The target is a VOC domain-containing protein from Pseudomonadota.

Target sequence: MIRAITEVGVAVHDLDAATRLLTQRLGAVPGPVQRFDPYGMEFCMCRVGNVDFELMAPTSGEGVIARFLARHGEGIHHIGFAVDDVAMTQLELGAQGLGFVDAQPRTARFLVKDFGGKVFDTECDFAFTQPKSLLNILVEFIEYPPGYELGSPLSAGPTRKQAP

Starting binder: SVAEKIQEYDKNNSGELNSLLRQLDKDLRKEFVFTLQGYGTDSAEKIEKFIKDEKDKFLKKADTEQNYEALKKLFKVLEKKAKDVRAIEEAN

All structures and binding effects described here are computed predictions that experiments would still need to confirm.

## Candidate 1: K11A

K11, in the binder's first helix, rests against the target's Q96. What is the likely effect of K11A?

Likely no real change in binding, so the starting design remains the running best. A11 hydrogen bonds through its backbone to the target's A95 and Q96, which suggests that the lysine side chain is dispensable.

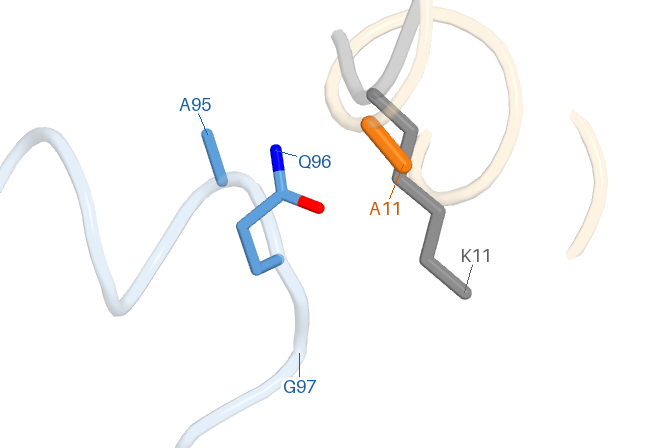
K11A beside the target's A95, Q96 and G97, with the old side chain in gray, the new one in orange and target residues in blue. The close-ups each come from a single predicted structure, whose polar contacts are dashed; the discussion ignores those that don't recur across predictions.

## Candidate 2: R22N

R22, also in the first helix, lies against the target's M88 and forms a salt bridge with its E92. True or false: R22N would favor binding.

False; it is predicted to disfavor binding strongly and is dropped. The binder can no longer be placed reliably. Asparagine is probably too short to cover M88 and reach E92.

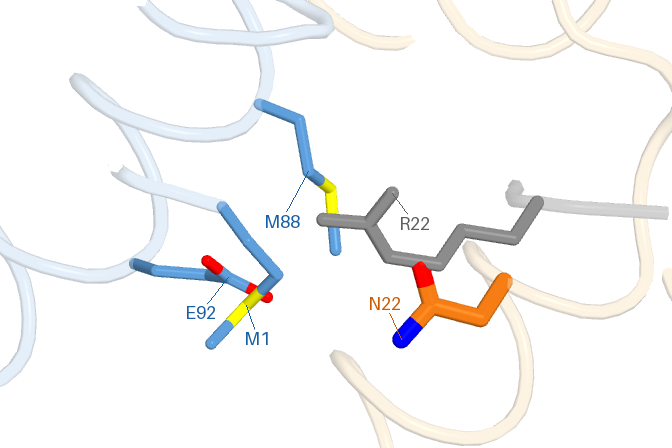
R22N with the target's M88 and E92.

## Candidate 3: N18F

The binder's N18, one turn earlier, touches the target's M88 and E92. Could you tell whether N18F improves affinity?

Yes, predicted affinity improves, and this becomes the running best. F18 keeps both contacts and extends to the target's L91 and A95, so the ring probably suits this largely nonpolar helix face better than a small amide. Elsewhere, the binder's K11 gains a backbone hydrogen bond with A95, and its Q37 meets L91.

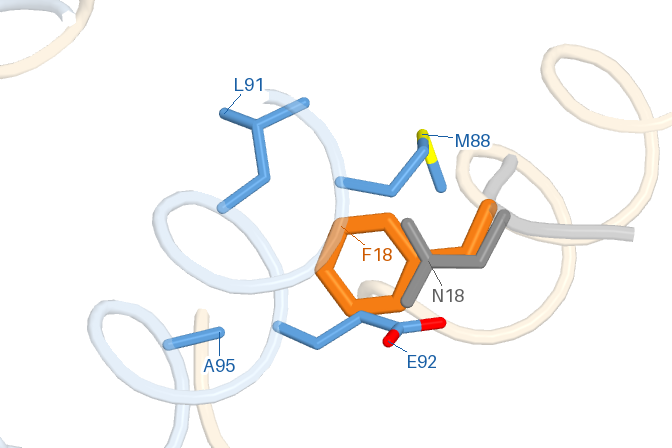
N18F with the target's M88, L91, E92 and A95.

## Candidate 4: L21A

L21, in the binder's first helix, leans on the target's M88. Would L21A tighten or loosen the grip?

Neither, likely, and leucine stays. A21 still touches M88, although the binder's Q37 loses contact with the target's L91. Leucine's extra bulk seems to add little.

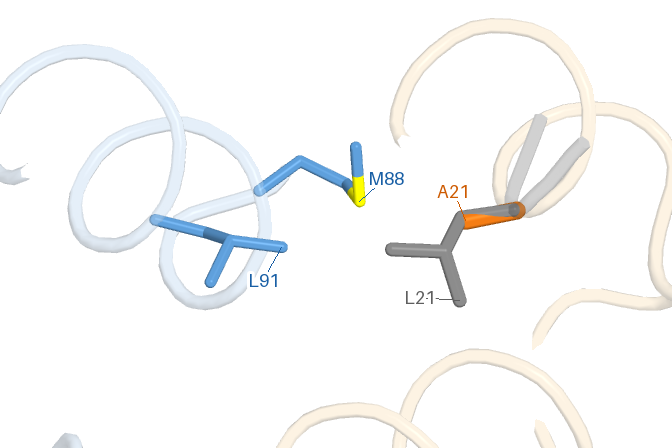
L21A with the target's M88 and L91.

## Candidate 5: F34M

F34, in the binder's second helix, sits against the target's A87 and P105. Does F34M improve complementarity?

Yes, modelled binding improves, and the mutation is carried forward. M34 keeps P105 but loses A87, so the contacts alone do not explain the gain. A flexible nonpolar chain may fit here more easily than a rigid ring.

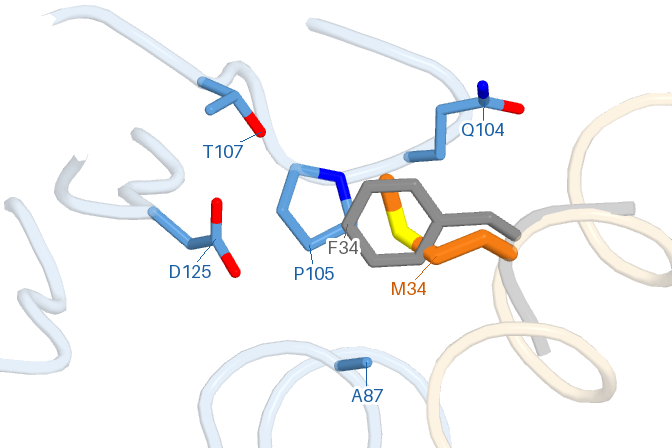
F34M with the target's A87, Q104 and P105.

## Candidate 6: R22D

The binder's R22 still spans the target's M88 and E92. What would R22D be expected to do?

Likely a large loss in binding, so arginine stays. D22 only grazes M88, the salt bridge is gone, and the binder's F18 also loses M88. Aspartate is short, and its negative charge probably repels E92.

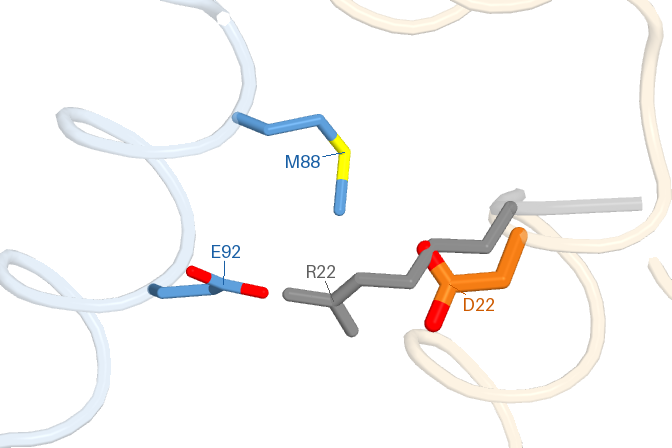
R22D with the target's M88 and E92.

## Candidate 7: Q37V

Q37, in the binder's second helix, touches the target's L91. True or false: relative to the running best, Q37V would favor binding.

False; predicted binding weakens, and the mutation is discarded. V37 touches the target's Q104 instead of L91, and the binder's G38 loses its backbone hydrogen bond to Q104. Valine seems too short to reach L91.

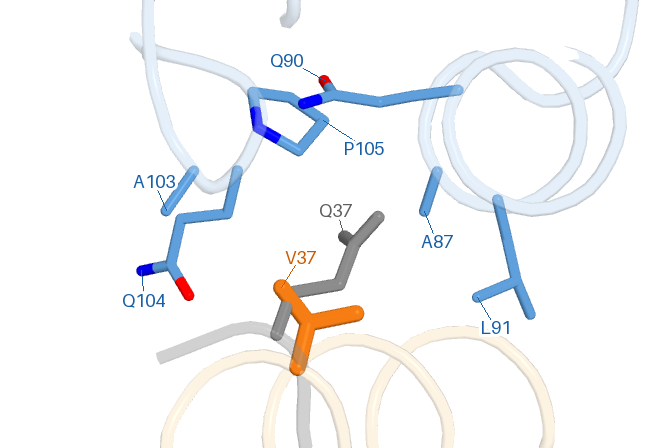
Q37V with the target's L91 and Q104.

## Candidate 8: L21F/R22Q/V33A

The binder's L21 and R22 touch the target's M88, with R22 also pairing with E92, while its V33 meets the target's A87 and L91. Can you say whether L21F/R22Q/V33A improves affinity?

No, predicted affinity drops sharply, and the running best stands. No dependable binding arrangement emerges. Losing the salt bridge, crowding M88 or uncovering A87 and L91 could each contribute.

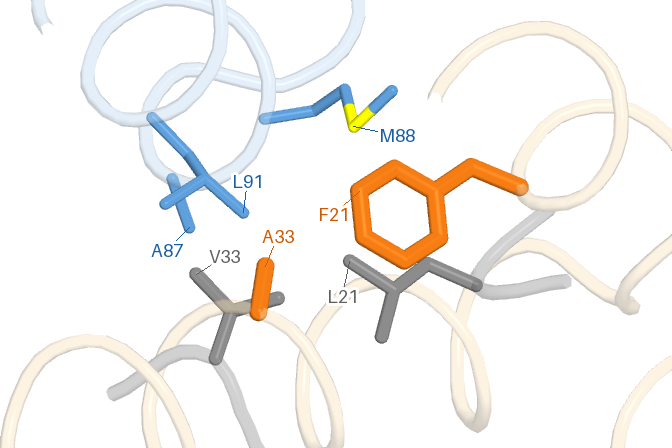
V33A and L21F with the target's A87, M88 and L91.

## Candidate 9: R22H/R29E/K30I

The binder's R22, R29 and K30 form salt bridges with the target's E92, D85 and D125, respectively, and both arginines touch its M88. Would R22H/R29E/K30I tighten or loosen the grip?

Loosen it greatly, by prediction, so none is kept. The binder's position becomes uncertain. Removing these positive charges and putting a negative one near D85 probably spoils the match to the acidic surface, though no single mutation can be blamed.

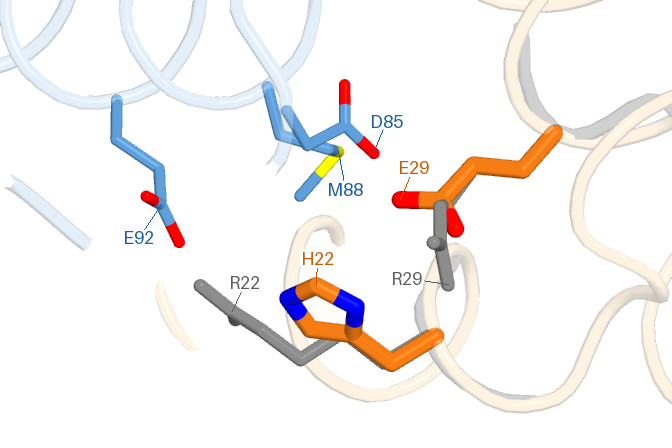
R22H and R29E, laid onto the earlier design's pose, with the target's D85, M88 and E92.

## Candidate 10: Q37F

The binder's Q37 still rests on the target's L91. Does Q37F improve complementarity?

Yes, computed binding improves, giving a new running best. F37 keeps L91 and adds the target's A87, Q90, Q104 and P105, while the binder's M34 regains A87. The ring appears to fill the space between the target's helix and loop, outweighing the loss of the backbone hydrogen bond from the binder's G38 to Q104.

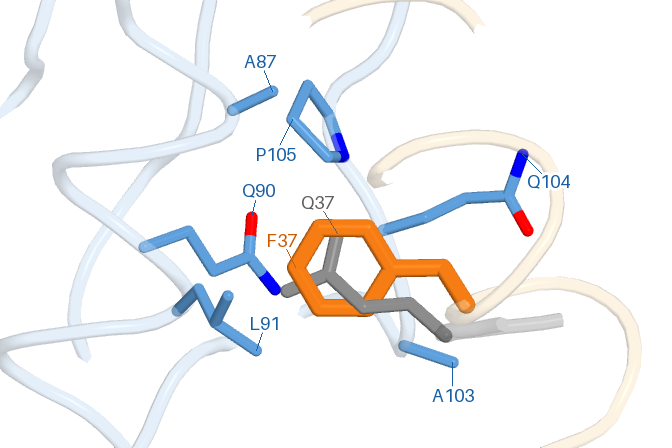
Q37F with the target's A87, Q90, L91, Q104 and P105.

## Candidate 11: L21F/M34D/F37M

The binder's L21 touches the target's M88, its M34 touches A87 and P105, and its F37 lies between the target's helix and loop. What is the likely effect of L21F/M34D/F37M?

Likely a large loss in binding, and the set is dropped. The complex cannot be modelled with confidence. A charged aspartate beside nonpolar A87 and P105 is a plausible cause, but its effect cannot be separated from the others.

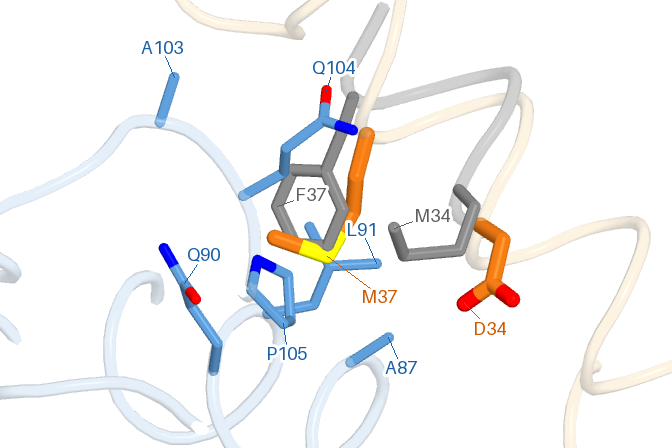
F37M and M34D with the target's A87, L91, Q104 and P105.

## Candidate 12: M34R

The binder's M34 covers the target's A87 and P105. True or false: M34R would favor binding.

False; it is predicted to disfavor binding heavily, so methionine stays. R34 forms a salt bridge with the target's D125 but gives up A87 and P105. The charge pair apparently cannot replace that nonpolar contact.

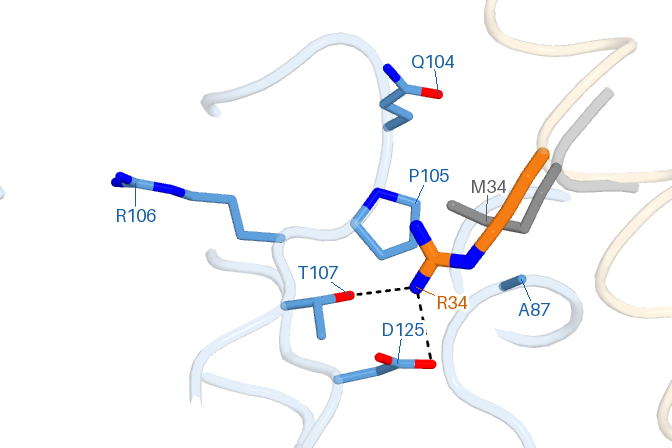
M34R with the target's A87, P105 and D125.

## Candidate 13: M34H

Again the binder's M34 starts against the target's A87 and P105. Could you tell whether M34H improves affinity?

No, modelled affinity falls steeply, and the running best is unchanged. H34 only brushes the target's A87, Q104 and D125, and loses P105. Its polar ring seems poorly suited to a spot that accepts methionine and phenylalanine.

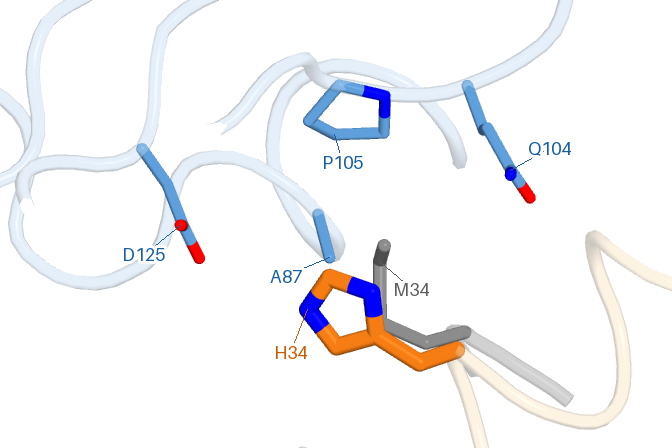
M34H with the target's A87, Q104, P105 and D125.

## Candidate 14: K11A/R22Y/F37L

The binder's K11 has a backbone hydrogen bond to the target's A95, its R22 spans M88 and E92, and its F37 touches A87, Q90, L91, Q104 and P105. Would K11A/R22Y/F37L tighten or loosen the grip?

Tighten it, according to the prediction, and all three are carried forward. A11 keeps its bond and adds one to the target's Q96. Y22 lies against M88 and E92 and hydrogen bonds to E92, while L37 retains Q90, L91 and Q104. The binder's Q7 trades a hydrogen bond to the target's G94 for contact with G97.

Tyrosine plausibly offers arginine's reach and polar tip, so a positive charge is not essential there. K11A made little difference alone earlier, but the gain cannot be assigned to any one mutation.

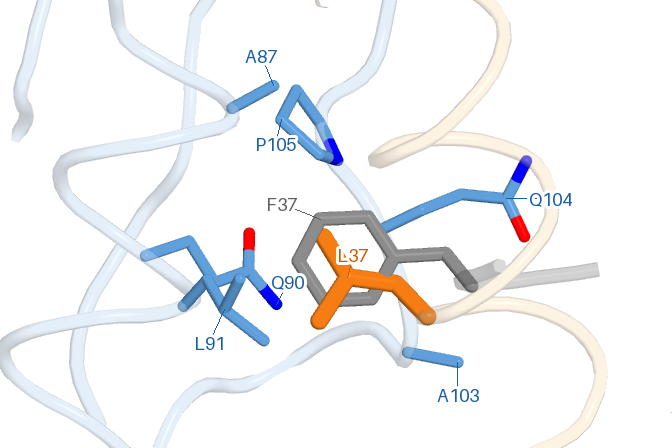
F37L with the target's Q90, L91 and Q104.

## Candidate 15: F18R

The binder's F18 covers the target's M88, L91, E92 and A95. Does F18R improve complementarity?

No, predicted binding worsens, and phenylalanine stays. R18 touches only E92, forming a salt bridge, and the binder's Y22 no longer nestles against that glutamate. Covering the nonpolar patch seems to matter more than pairing with the charge.

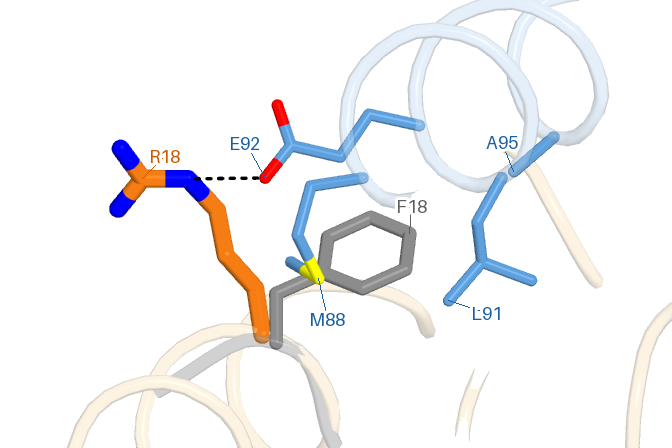
F18R with the target's M88, L91, E92 and A95.

## Candidate 16: S14I

S14, in the binder's first helix, only skims the target's A95. What would S14I be expected to do?

Likely a loss in binding, so serine stays. I14 makes fuller contact with A95, but the binder's F18 loses that residue, and its A11 and Y22 lose their hydrogen bonds to the target's Q96 and E92. The added bulk may push the helices apart.

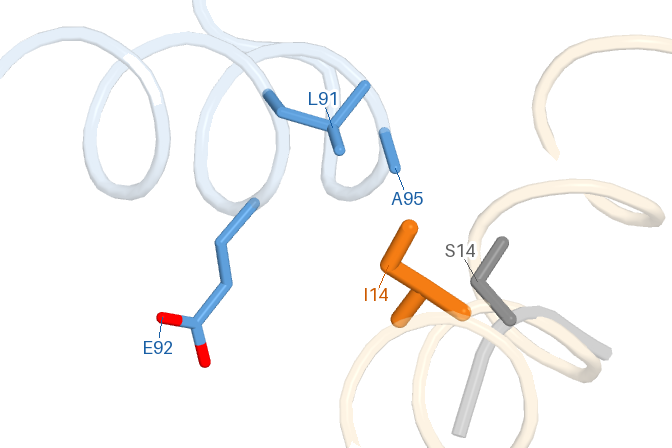
S14I with the target's L91, E92 and A95.

## Candidate 17: Q7H/L21F/V33D

The binder's Q7 hydrogen bonds to the backbone of the target's A95 and touches G97, its L21 meets M88, and its V33 meets A87 and L91. True or false: Q7H/L21F/V33D would favor binding.

False; computed binding is far weaker, and the set is discarded. No trustworthy placement is found. Aspartate against nonpolar A87 and L91 is one suspect. L21F is another, since every combination containing it fares badly, but it is never tested alone.

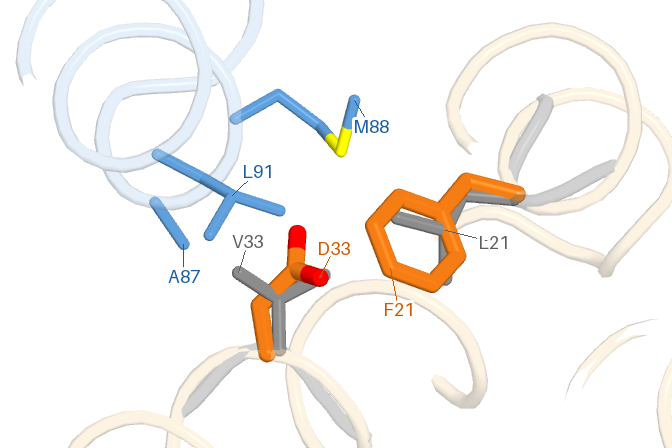
V33D and L21F, laid onto the earlier design's pose, with the target's A87, M88 and L91.

## Candidate 18: K26Y

K26, in the binder's second helix, hydrogen bonds to the backbone of the target's D84 and forms a salt bridge with its E143. Can you say whether K26Y improves affinity?

No, predicted affinity is about steady, and lysine stays. Y26 rests against E143 and hydrogen bonds to it, which may offset the interactions lost.

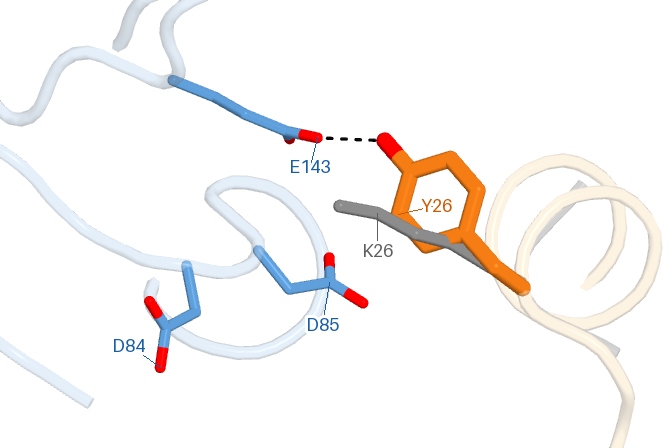
K26Y with the target's D84, D85 and E143.

## What the predictions favor

The best design overall is candidate 14, which carries K11A/N18F/R22Y/F34M/Q37L. It is predicted to bind far better than the start, with a confidently modelled interface.

Final binder: SVAEKIQEYDANNSGELFSLLYQLDKDLRKEFVMTLLGYGTDSAEKIEKFIKDEKDKFLKKADTEQNYEALKKLFKVLEKKAKDVRAIEEAN

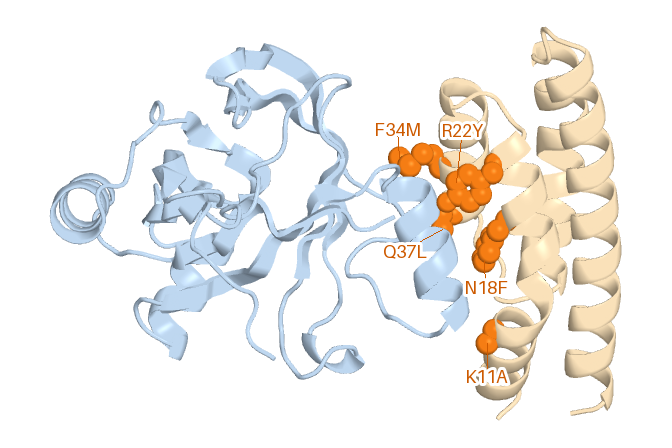
The whole final complex, with the target in pale blue, the binder in pale orange and side chains that differ from the start as orange spheres.

The predictions favor nonpolar cover for the target's A87, M88, L91, A95 and P105. On the binder, that means phenylalanine at 18, methionine at 34 and a hydrophobic residue larger than valine at 37, such as phenylalanine or, in the final combination, leucine. Position 22 does best with a long, polar-tipped side chain, arginine or tyrosine, that lies across the target's M88 and reaches E92.

Around this core, the binder's K26, R29 and K30 pair with the target's E143, D85 and D125. Tyrosine serves about as well at 26, while 29, 30 and the nonpolar V33 are changed only in combinations, leaving their individual worth uncertain. Binder positions 11 and 21 tolerate alanine.

The predictions disfavor short polar residues at binder position 22, polar or charged ones at 34, and added bulk at 14 or possibly 21. They also disfavor trading nonpolar contact for a salt bridge, as arginine does at both 18 and 34.